# Reading a Binder Interface on a Roadblock/LC7 Domain

The target is a Roadblock/LC7 domain from Rhodobacterales; the sequence shown may be one domain of a longer protein.

Target sequence: MTPEILRHLRKRLPDCELVLYADIASGTVLASDARLAHPQENLDTICSCARAFLNAPRLASHDLTNEAVFQTPTAKRVFLRAFADPCEALACICGPESDLAEVLDAMRAALAEAAPEDFGENILEFREAVAK

Starting binder, a 94-residue minibinder: MKAVELLQMFLDFLRSIAGTDGRRKFFEITVGDGSLEFYFEYKGKRIHIEFEFSDGAPYVYSSNPPFEKEIEKFFKEHEKDLFKVYEAFQKLNQ

Predicted structure:
Amino acid sequence: MTPEILRHLRKRLPDCELVLYADIASGTVLASDARLAHPQENLDTICSCARAFLNAPRLASHDLTNEAVFQTPTAKRVFLRAFADPCEALACICGPESDLAEVLDAMRAALAEAAPEDFGENILEFREAVAK
Amino acid sequence: MKAVELLQMFLDFLRSIAGTDGRRKFFEITVGDGSLEFYFEYKGKRIHIEFEFSDGAPYVYSSNPPFEKEIEKFFKEHEKDLFKVYEAFQKLNQ
Repeated sequence: MTPEILRHLRKRLPDCELVLYADIASGTVLASDARLAHPQENLDTICSCARAFLNAPRLASHDLTNEAVFQTPTAKRVFLRAFADPCEALACICGPESDLAEVLDAMRAALAEAAPEDFGENILEFREAVAK
Repeated sequence: MKAVELLQMFLDFLRSIAGTDGRRKFFEITVGDGSLEFYFEYKGKRIHIEFEFSDGAPYVYSSNPPFEKEIEKFFKEHEKDLFKVYEAFQKLNQ
């Protein structure tokens, strides 16, 4: 995942304030792109939310969550586990009227763009495994 | 306890209740007016859990709530810390 892919994702979405890519196992922000500067504390909090909502891979814990939405009156925060590495996740902070299906589709496209070429062929299999 | 860590503990608790029959690919979490709300699918039904802090009571909406007592116990054990989760999420409303 590169900052350029994150910027393209954020600009593609009509009301996206922030995109963030993180290692949710370690709680580390790996990259971000934002319309306006955000305090590091806010970025770290979003990373912690991604870890809480998706659950990081760890000892014999329960099944992992691949997609989560956290909604407030002012924002939709959408979280998607990376295809290539279950320890990594993408987050988008969008306006409250954002279309969740559109946001999720854009996030899946960004994760596919970031994947190695041969890994791109496996993305359809991954989507089928996490659907329903 | 950090608010996010308590939230993770509650979501792990929900995952453990759902077992292998639960649907865990999606959580929807909503900050309401004085409430923290959770939605997930369990055995084909959408379960709605509401932690209402003004009344100090959990609220489970479903025609089949086999885990309502466990959720009520969790709320009573962690009520003050769950309110801190609610407050922390209000800060994320920037």

Nothing here was measured in a laboratory: the structures and the outcomes alike are computed predictions.

## The binder's first strand and first helix

Does a longer greasy side chain help at the end of the strand? The first mutant carries p.Val31Leu. Val31 sits on the binder's first strand, lying against the target's Phe70 and Thr72 while its backbone pairs with that of target Gln71.

Result: the mutant comes out ahead in the prediction, and Leu31 is carried forward. It keeps all of those contacts, and binder Lys25 gains a backbone hydrogen bond with target Asn66. Leucine's extra bulk probably covers the greasy surface of Phe70 more fully.

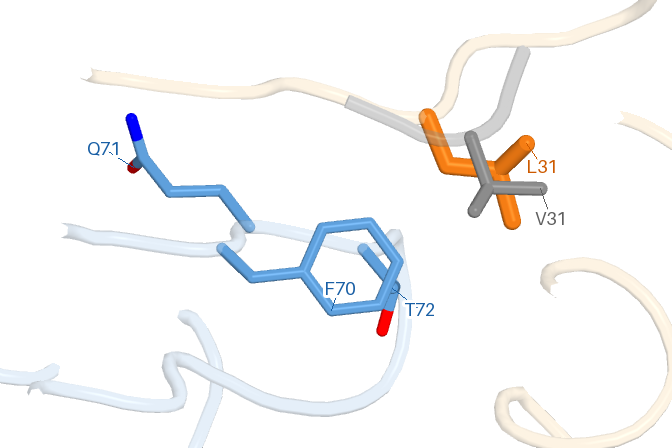
Close-up of p.Val31Leu beside target Phe70, Gln71 and Thr72, with the old side chain gray, the new one orange and the target's residues blue. The close-ups each come from a single predicted structure, whose polar contacts are dashed; the discussion ignores those that don't recur across predictions.

Can a smaller ring replace a long, charged side chain on the first helix? The mutation is p.Arg15His. Arg15 hydrogen-bonds to target Thr65 and to the backbone of target Phe53, and rests against target Asn55 and Asp63.

Result: behind the best design so far in the prediction, so Arg15 stays. The model does not place His15 with confidence, so its contacts can't be read. Histidine is shorter and probably can't cover the same set of partners.

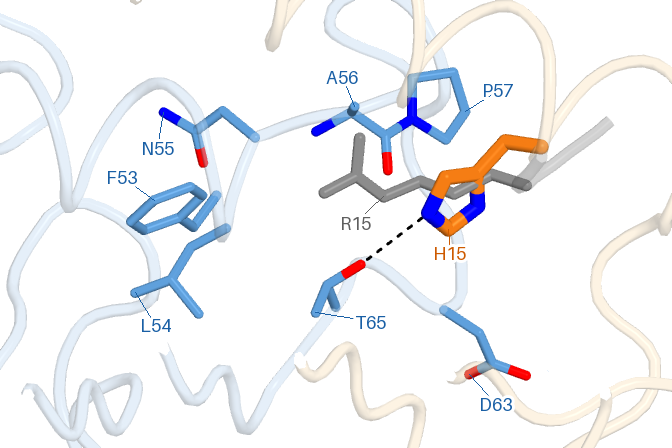
Close-up of p.Arg15His with target Phe53, Leu54, Asn55, Ala56, Pro57, Asp63 and Thr65.

Does the strand need a negative charge at position 28? In p.Glu28Gln, the residue being replaced hydrogen-bonds to target Gln71.

Result: the mutant comes out level in the prediction, and Glu28 is kept. Gln28 makes only light contact with target Val69 and Gln71, and Lys25 loses its backbone bond with Asn66. Since the charge has no oppositely charged partner here, removing it may cost little.

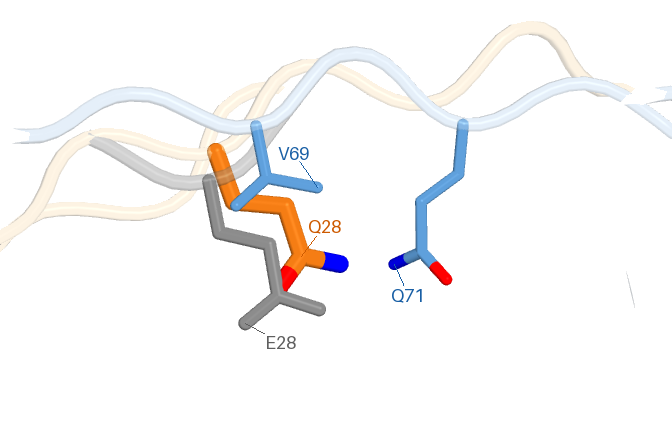
Close-up of p.Glu28Gln with target Val69 and Gln71.

If Arg15 matters for its positive charge, will lysine do? The mutation is p.Arg15Lys, tested against the same arginine contacts with Phe53, Asn55, Asp63 and Thr65 on the target.

Result: in the prediction this one also falls behind, and Arg15 remains. Lys15 hydrogen-bonds to the backbone of target Asp63 but gives up the bonds to Phe53 and Thr65. Charge alone does not seem to be enough; arginine has more hydrogen-bonding groups to share among several partners.

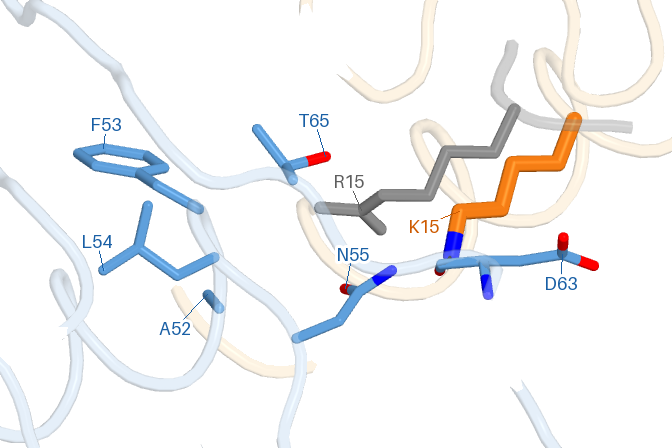
Close-up of p.Arg15Lys with target Ala52, Phe53, Leu54, Asn55, Asp63 and Thr65.

## The strand's first residue, facing Glu67

What suits a spot beside an acidic residue? Phe26 opens the binder's strand and leans on target Glu67 and Val69. The mutation is p.Phe26His.

Result: no real difference from the best design so far in the prediction, and Phe26 stays. His26 gains a hydrogen bond to Glu67 but loses Val69, and binder Gln8 drops a bond to target Asn55. The polar gain and the greasy loss may roughly cancel.

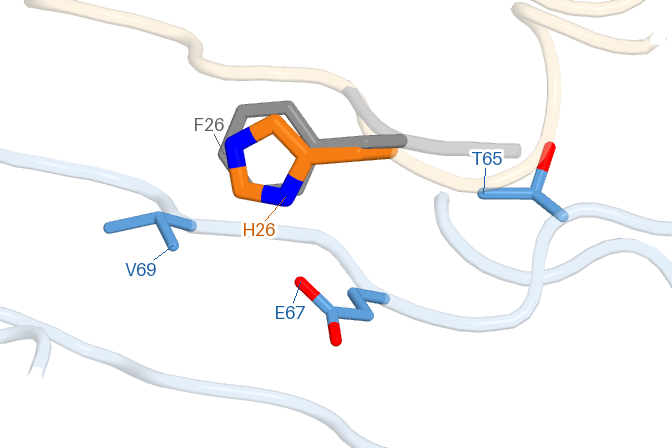
Close-up of p.Phe26His with target Thr65, Glu67 and Val69.

What about a full positive charge there, along with a change further up the strand? This mutant combines p.Phe26Arg/p.Thr30Val. Phe26 has the contacts just described; Thr30 only grazes target Gln71.

Result: ahead in the prediction, and both mutations are carried forward. Arg26 forms a salt bridge with Glu67 and touches target Leu100, though it also sits near the like-charged Arg108. Val30 now rests against Gln71. Lys25 loses its backbone bonds with Asn66 and Glu67. The opposite charges at 26 and 67 are a likely benefit, but the two mutations came together and their shares can't be separated.

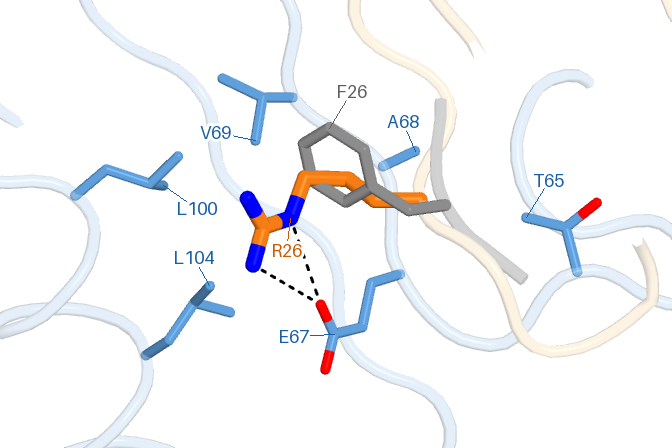
Close-up of p.Phe26Arg with target Thr65, Glu67, Ala68, Val69, Leu100 and Leu104.

## The second helix and the strand

How much does the side chain near the end of the second helix contribute? Asn93 hydrogen-bonds to target Thr72 and Thr74 and lies against both. The mutation p.Asn93Gly removes that side chain.

Result: the prediction puts the mutant level with the best design so far, which keeps Asn93. Gly93 has only faint contact with target Phe70, Thr72, Thr74 and Arg77. Small gains elsewhere, including a regained Lys25 backbone bond with Glu67, may make up for the lost hydrogen bonds.

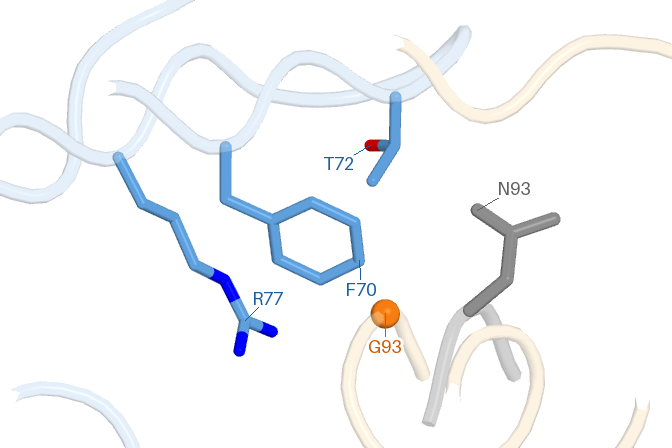
Close-up of p.Asn93Gly with target Phe70, Thr72 and Arg77, the old binder laid onto the new pose.

If leucine suits position 31, would something larger suit it too? The mutation is p.Leu31Phe, and Leu31 covers target Phe70 and Thr72.

Result: this mutant comes out behind in the prediction, so Leu31 stays. Phe31 lists the same contacts as leucine, while Asn93 loses its hydrogen bond to Thr74. The aromatic ring may simply be too bulky for the space.

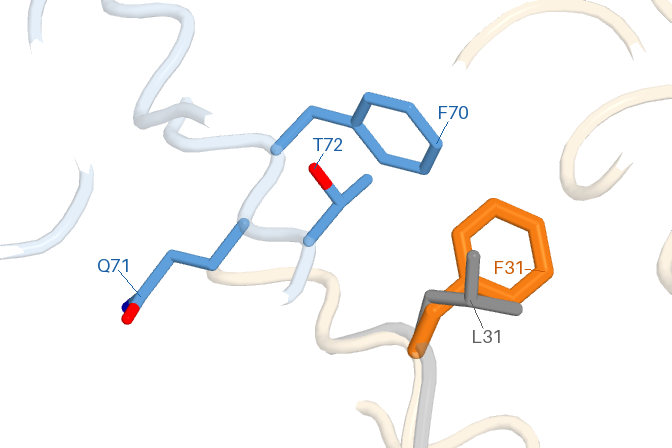
Close-up of p.Leu31Phe with target Phe70, Gln71 and Thr72.

What if the charge at position 26 is reversed? Arg26 has its salt bridge with target Glu67, and the mutation is p.Arg26Glu.

Result: far behind in the prediction; Arg26 is kept. Glu26 still touches Glu67, but now two negative charges face each other, and repulsion is the natural inference. Hydrogen bonds from binder Gln8 and Asp12 to target Asn55 disappear as well.

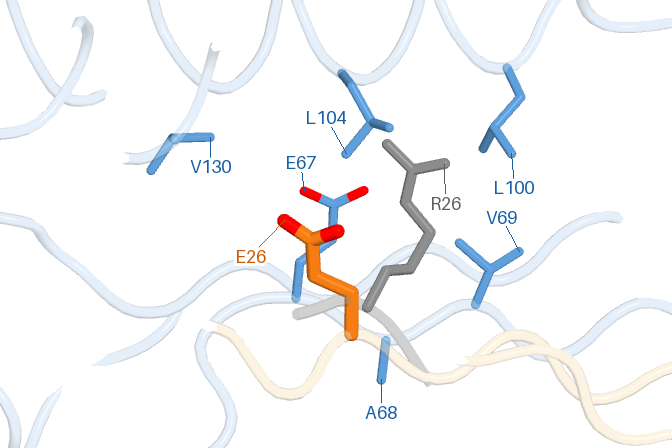
Close-up of p.Arg26Glu with target Glu67, Ala68, Val69, Leu100, Leu104 and Val130.

## The loop before the strand and the first helix

Is a charged residue needed in the loop leading into the strand? In the best design so far, Arg24 only skims target Leu64 and Asn66. The mutation is p.Arg24Ile.

Result: the mutant moves ahead in the prediction, and Ile24 is carried forward. Its backbone hydrogen-bonds to target Thr65, and Lys25 regains backbone bonds with Asn66 and Glu67. The isoleucine side chain itself shows no contact, so the benefit may come from a better-seated loop.

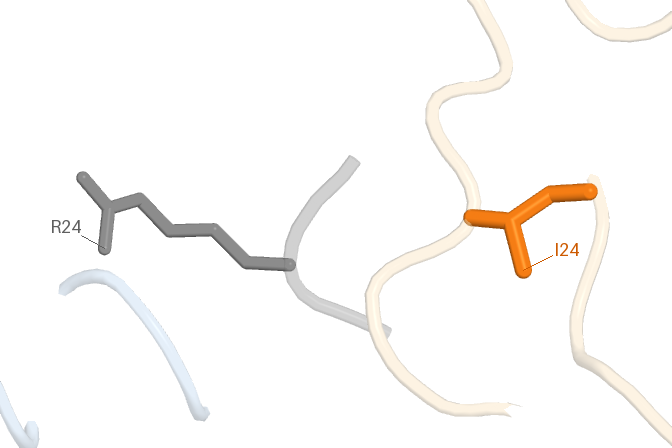
Close-up of p.Arg24Ile, the old binder laid onto the new pose, with no target residue close enough to be drawn.

Can the charge at position 12 be flipped? Asp12, on the first helix, makes slight contact with target Asn55. The mutation is p.Asp12Lys.

Result: the prediction drops it far behind, and Asp12 stays. Lys12 has no steady contact with the target, yet Arg15 and Phe27 on the binder gain some. The contacts don't explain so large a fall.

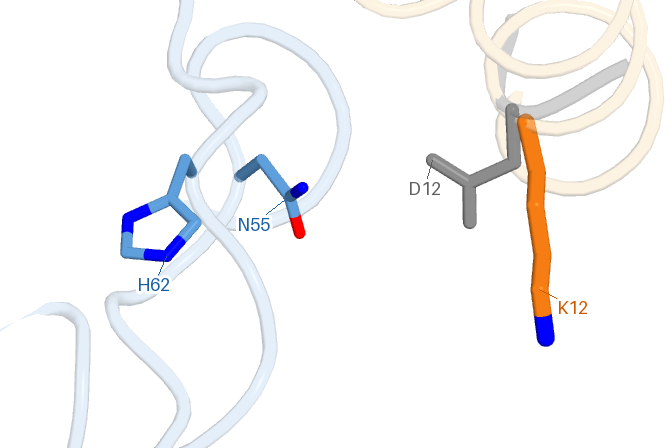
Close-up of p.Asp12Lys with target Asn55 and His62.

Will a polar ring do where a greasy residue meets Phe53? Leu7, on the first helix, presses against that target residue. The mutation is p.Leu7His.

Result: far behind the best design so far in the prediction, so Leu7 remains. His7 still touches Phe53, so the contact itself is not lost. Putting a polar side chain in a greasy setting is the likely cost.

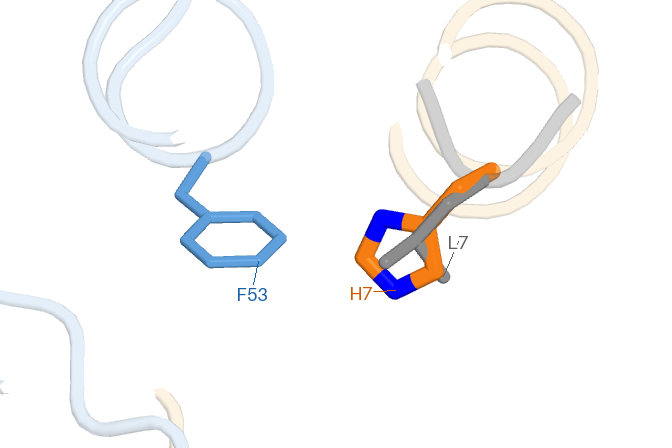
Close-up of p.Leu7His with target Phe53.

## The second helix near Arg77, the strand's middle and the first helix

What does a negative charge do at position 93? Asn93 bonds to target Thr72 and Thr74, with target Arg77 nearby. The mutation is p.Asn93Asp.

Result: ahead in the prediction, and Asp93 is carried forward. It keeps the hydrogen bonds to both threonines and adds a salt bridge with Arg77. That pairing of opposite charges is the likely gain.

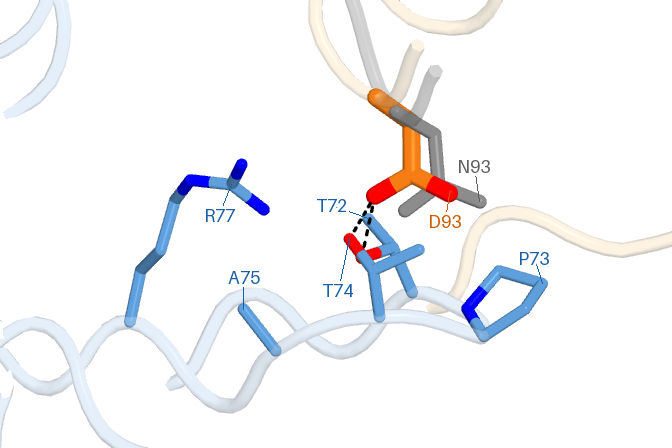
Close-up of p.Asn93Asp with target Thr72, Pro73, Thr74, Ala75 and Arg77.

Does Phe27 tolerate one added hydroxyl? It rests on target Thr65, and its backbone pairs with Glu67 and Val69. The mutation is p.Phe27Tyr.

Result: the mutant lands behind in the prediction, and Phe27 stays. Tyr27 repeats the old contacts, but Arg15 loses a hydrogen bond to the backbone of target Ala52. The extra polar group may fit poorly here.

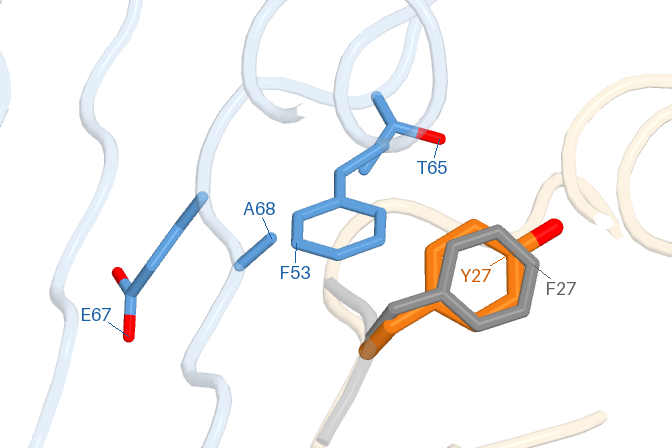
Close-up of p.Phe27Tyr with target Phe53, Thr65, Glu67 and Ala68.

Can positions 12 and 29 both be trimmed? Asp12 lightly touches target Asn55; Ile29, mid-strand, covers target Phe53 and Phe70. This mutant combines p.Asp12Ser/p.Ile29Val.

Result: far behind in the prediction, and neither mutation is kept. Ser12 has no steady target contact, Val29 keeps all those of isoleucine, and binder Arg23 loses a hydrogen bond to the backbone of target Leu64. This mutant alone can't say which mutation is to blame.

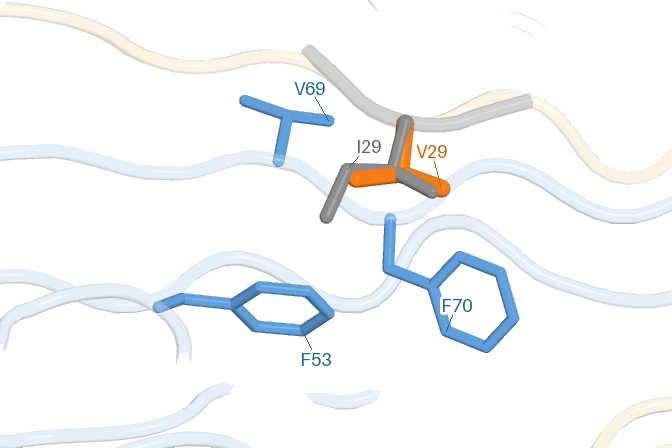
Close-up of p.Ile29Val from the p.Asp12Ser/p.Ile29Val mutant, with target Phe53, Val69 and Phe70.

What does p.Ile29Val do alone? Ile29 again covers Phe53 and Phe70, with its backbone paired to target Val69 and Gln71.

Result: it comes out level in the prediction, and Ile29 stays. Val29 holds the same contacts, presumably because it is also greasy and only slightly smaller. The earlier drop therefore points to Ser12, or to the two changes combined.

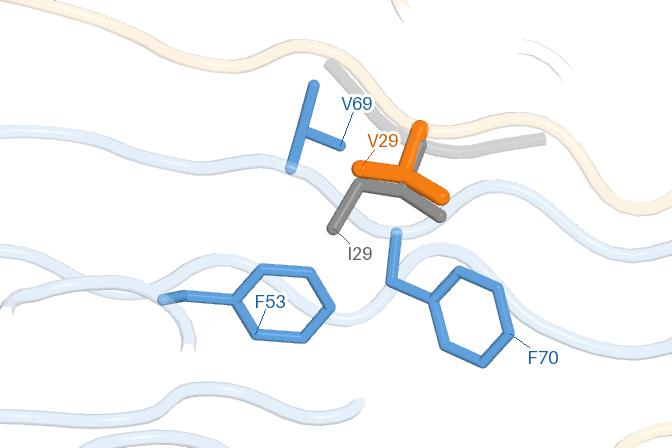
Close-up of p.Ile29Val alone, with target Phe53, Val69 and Phe70.

Can the first helix gain a charge pair? Gln8 rests on target Ala52, close to target Arg51. The mutation is p.Gln8Glu.

Result: the two designs are level in the prediction, and Gln8 stays. Glu8 does form a salt bridge with Arg51 and still touches Ala52. The contacts don't show why this brings no gain.

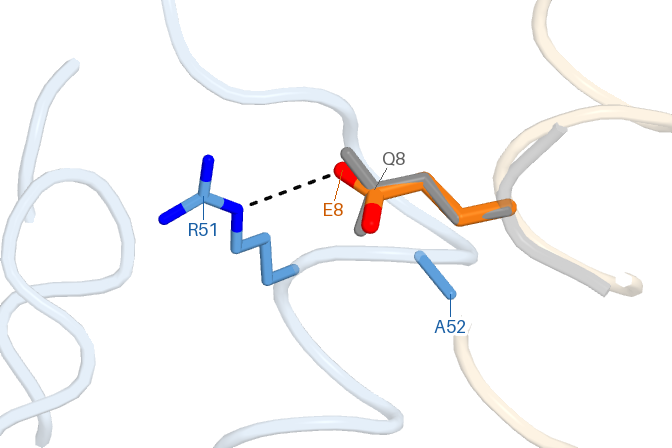
Close-up of p.Gln8Glu with target Arg51 and Ala52.

The overall best is the design carrying p.Arg24Ile, p.Phe26Arg, p.Thr30Val, p.Val31Leu and p.Asn93Asp, predicted to be far ahead of the start.

Final binder: MKAVELLQMFLDFLRSIAGTDGRIKRFEIVLGDGSLEFYFEYKGKRIHIEFEFSDGAPYVYSSNPPFEKEIEKFFKEHEKDLFKVYEAFQKLDQ

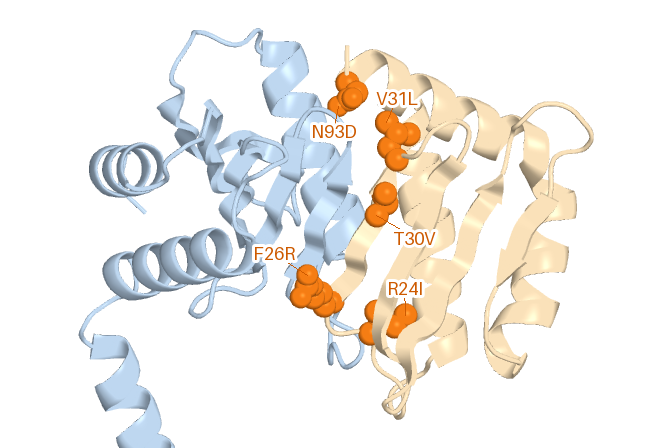
The whole final complex, target pale blue and binder pale orange, with the side chains that differ from the start as orange spheres.

## What this target wants from a binder

The predictions favor a greasy core around the target's Phe53 and Phe70. Leucine suits position 7, where histidine fares far worse. Position 29 accepts isoleucine or valine. Position 31 prefers leucine to both the smaller valine and the larger phenylalanine, and position 27 prefers phenylalanine to tyrosine.

Around that core, charge should match the target. Near Glu67, position 26 should not be negative; arginine looks good there, though it arrived together with Val30. Near Arg77, aspartate at position 93 is favored over asparagine. A salt bridge is no guarantee, however, as Glu8 with Arg51 shows.

Arginine at position 15 is worth keeping for its several hydrogen bonds, which neither lysine nor histidine replaces. In the loop, isoleucine at 24 is favored over arginine. Asp12 is best left alone: lysine there is predicted to be far worse, and serine probably is too, for reasons the contacts do not reveal.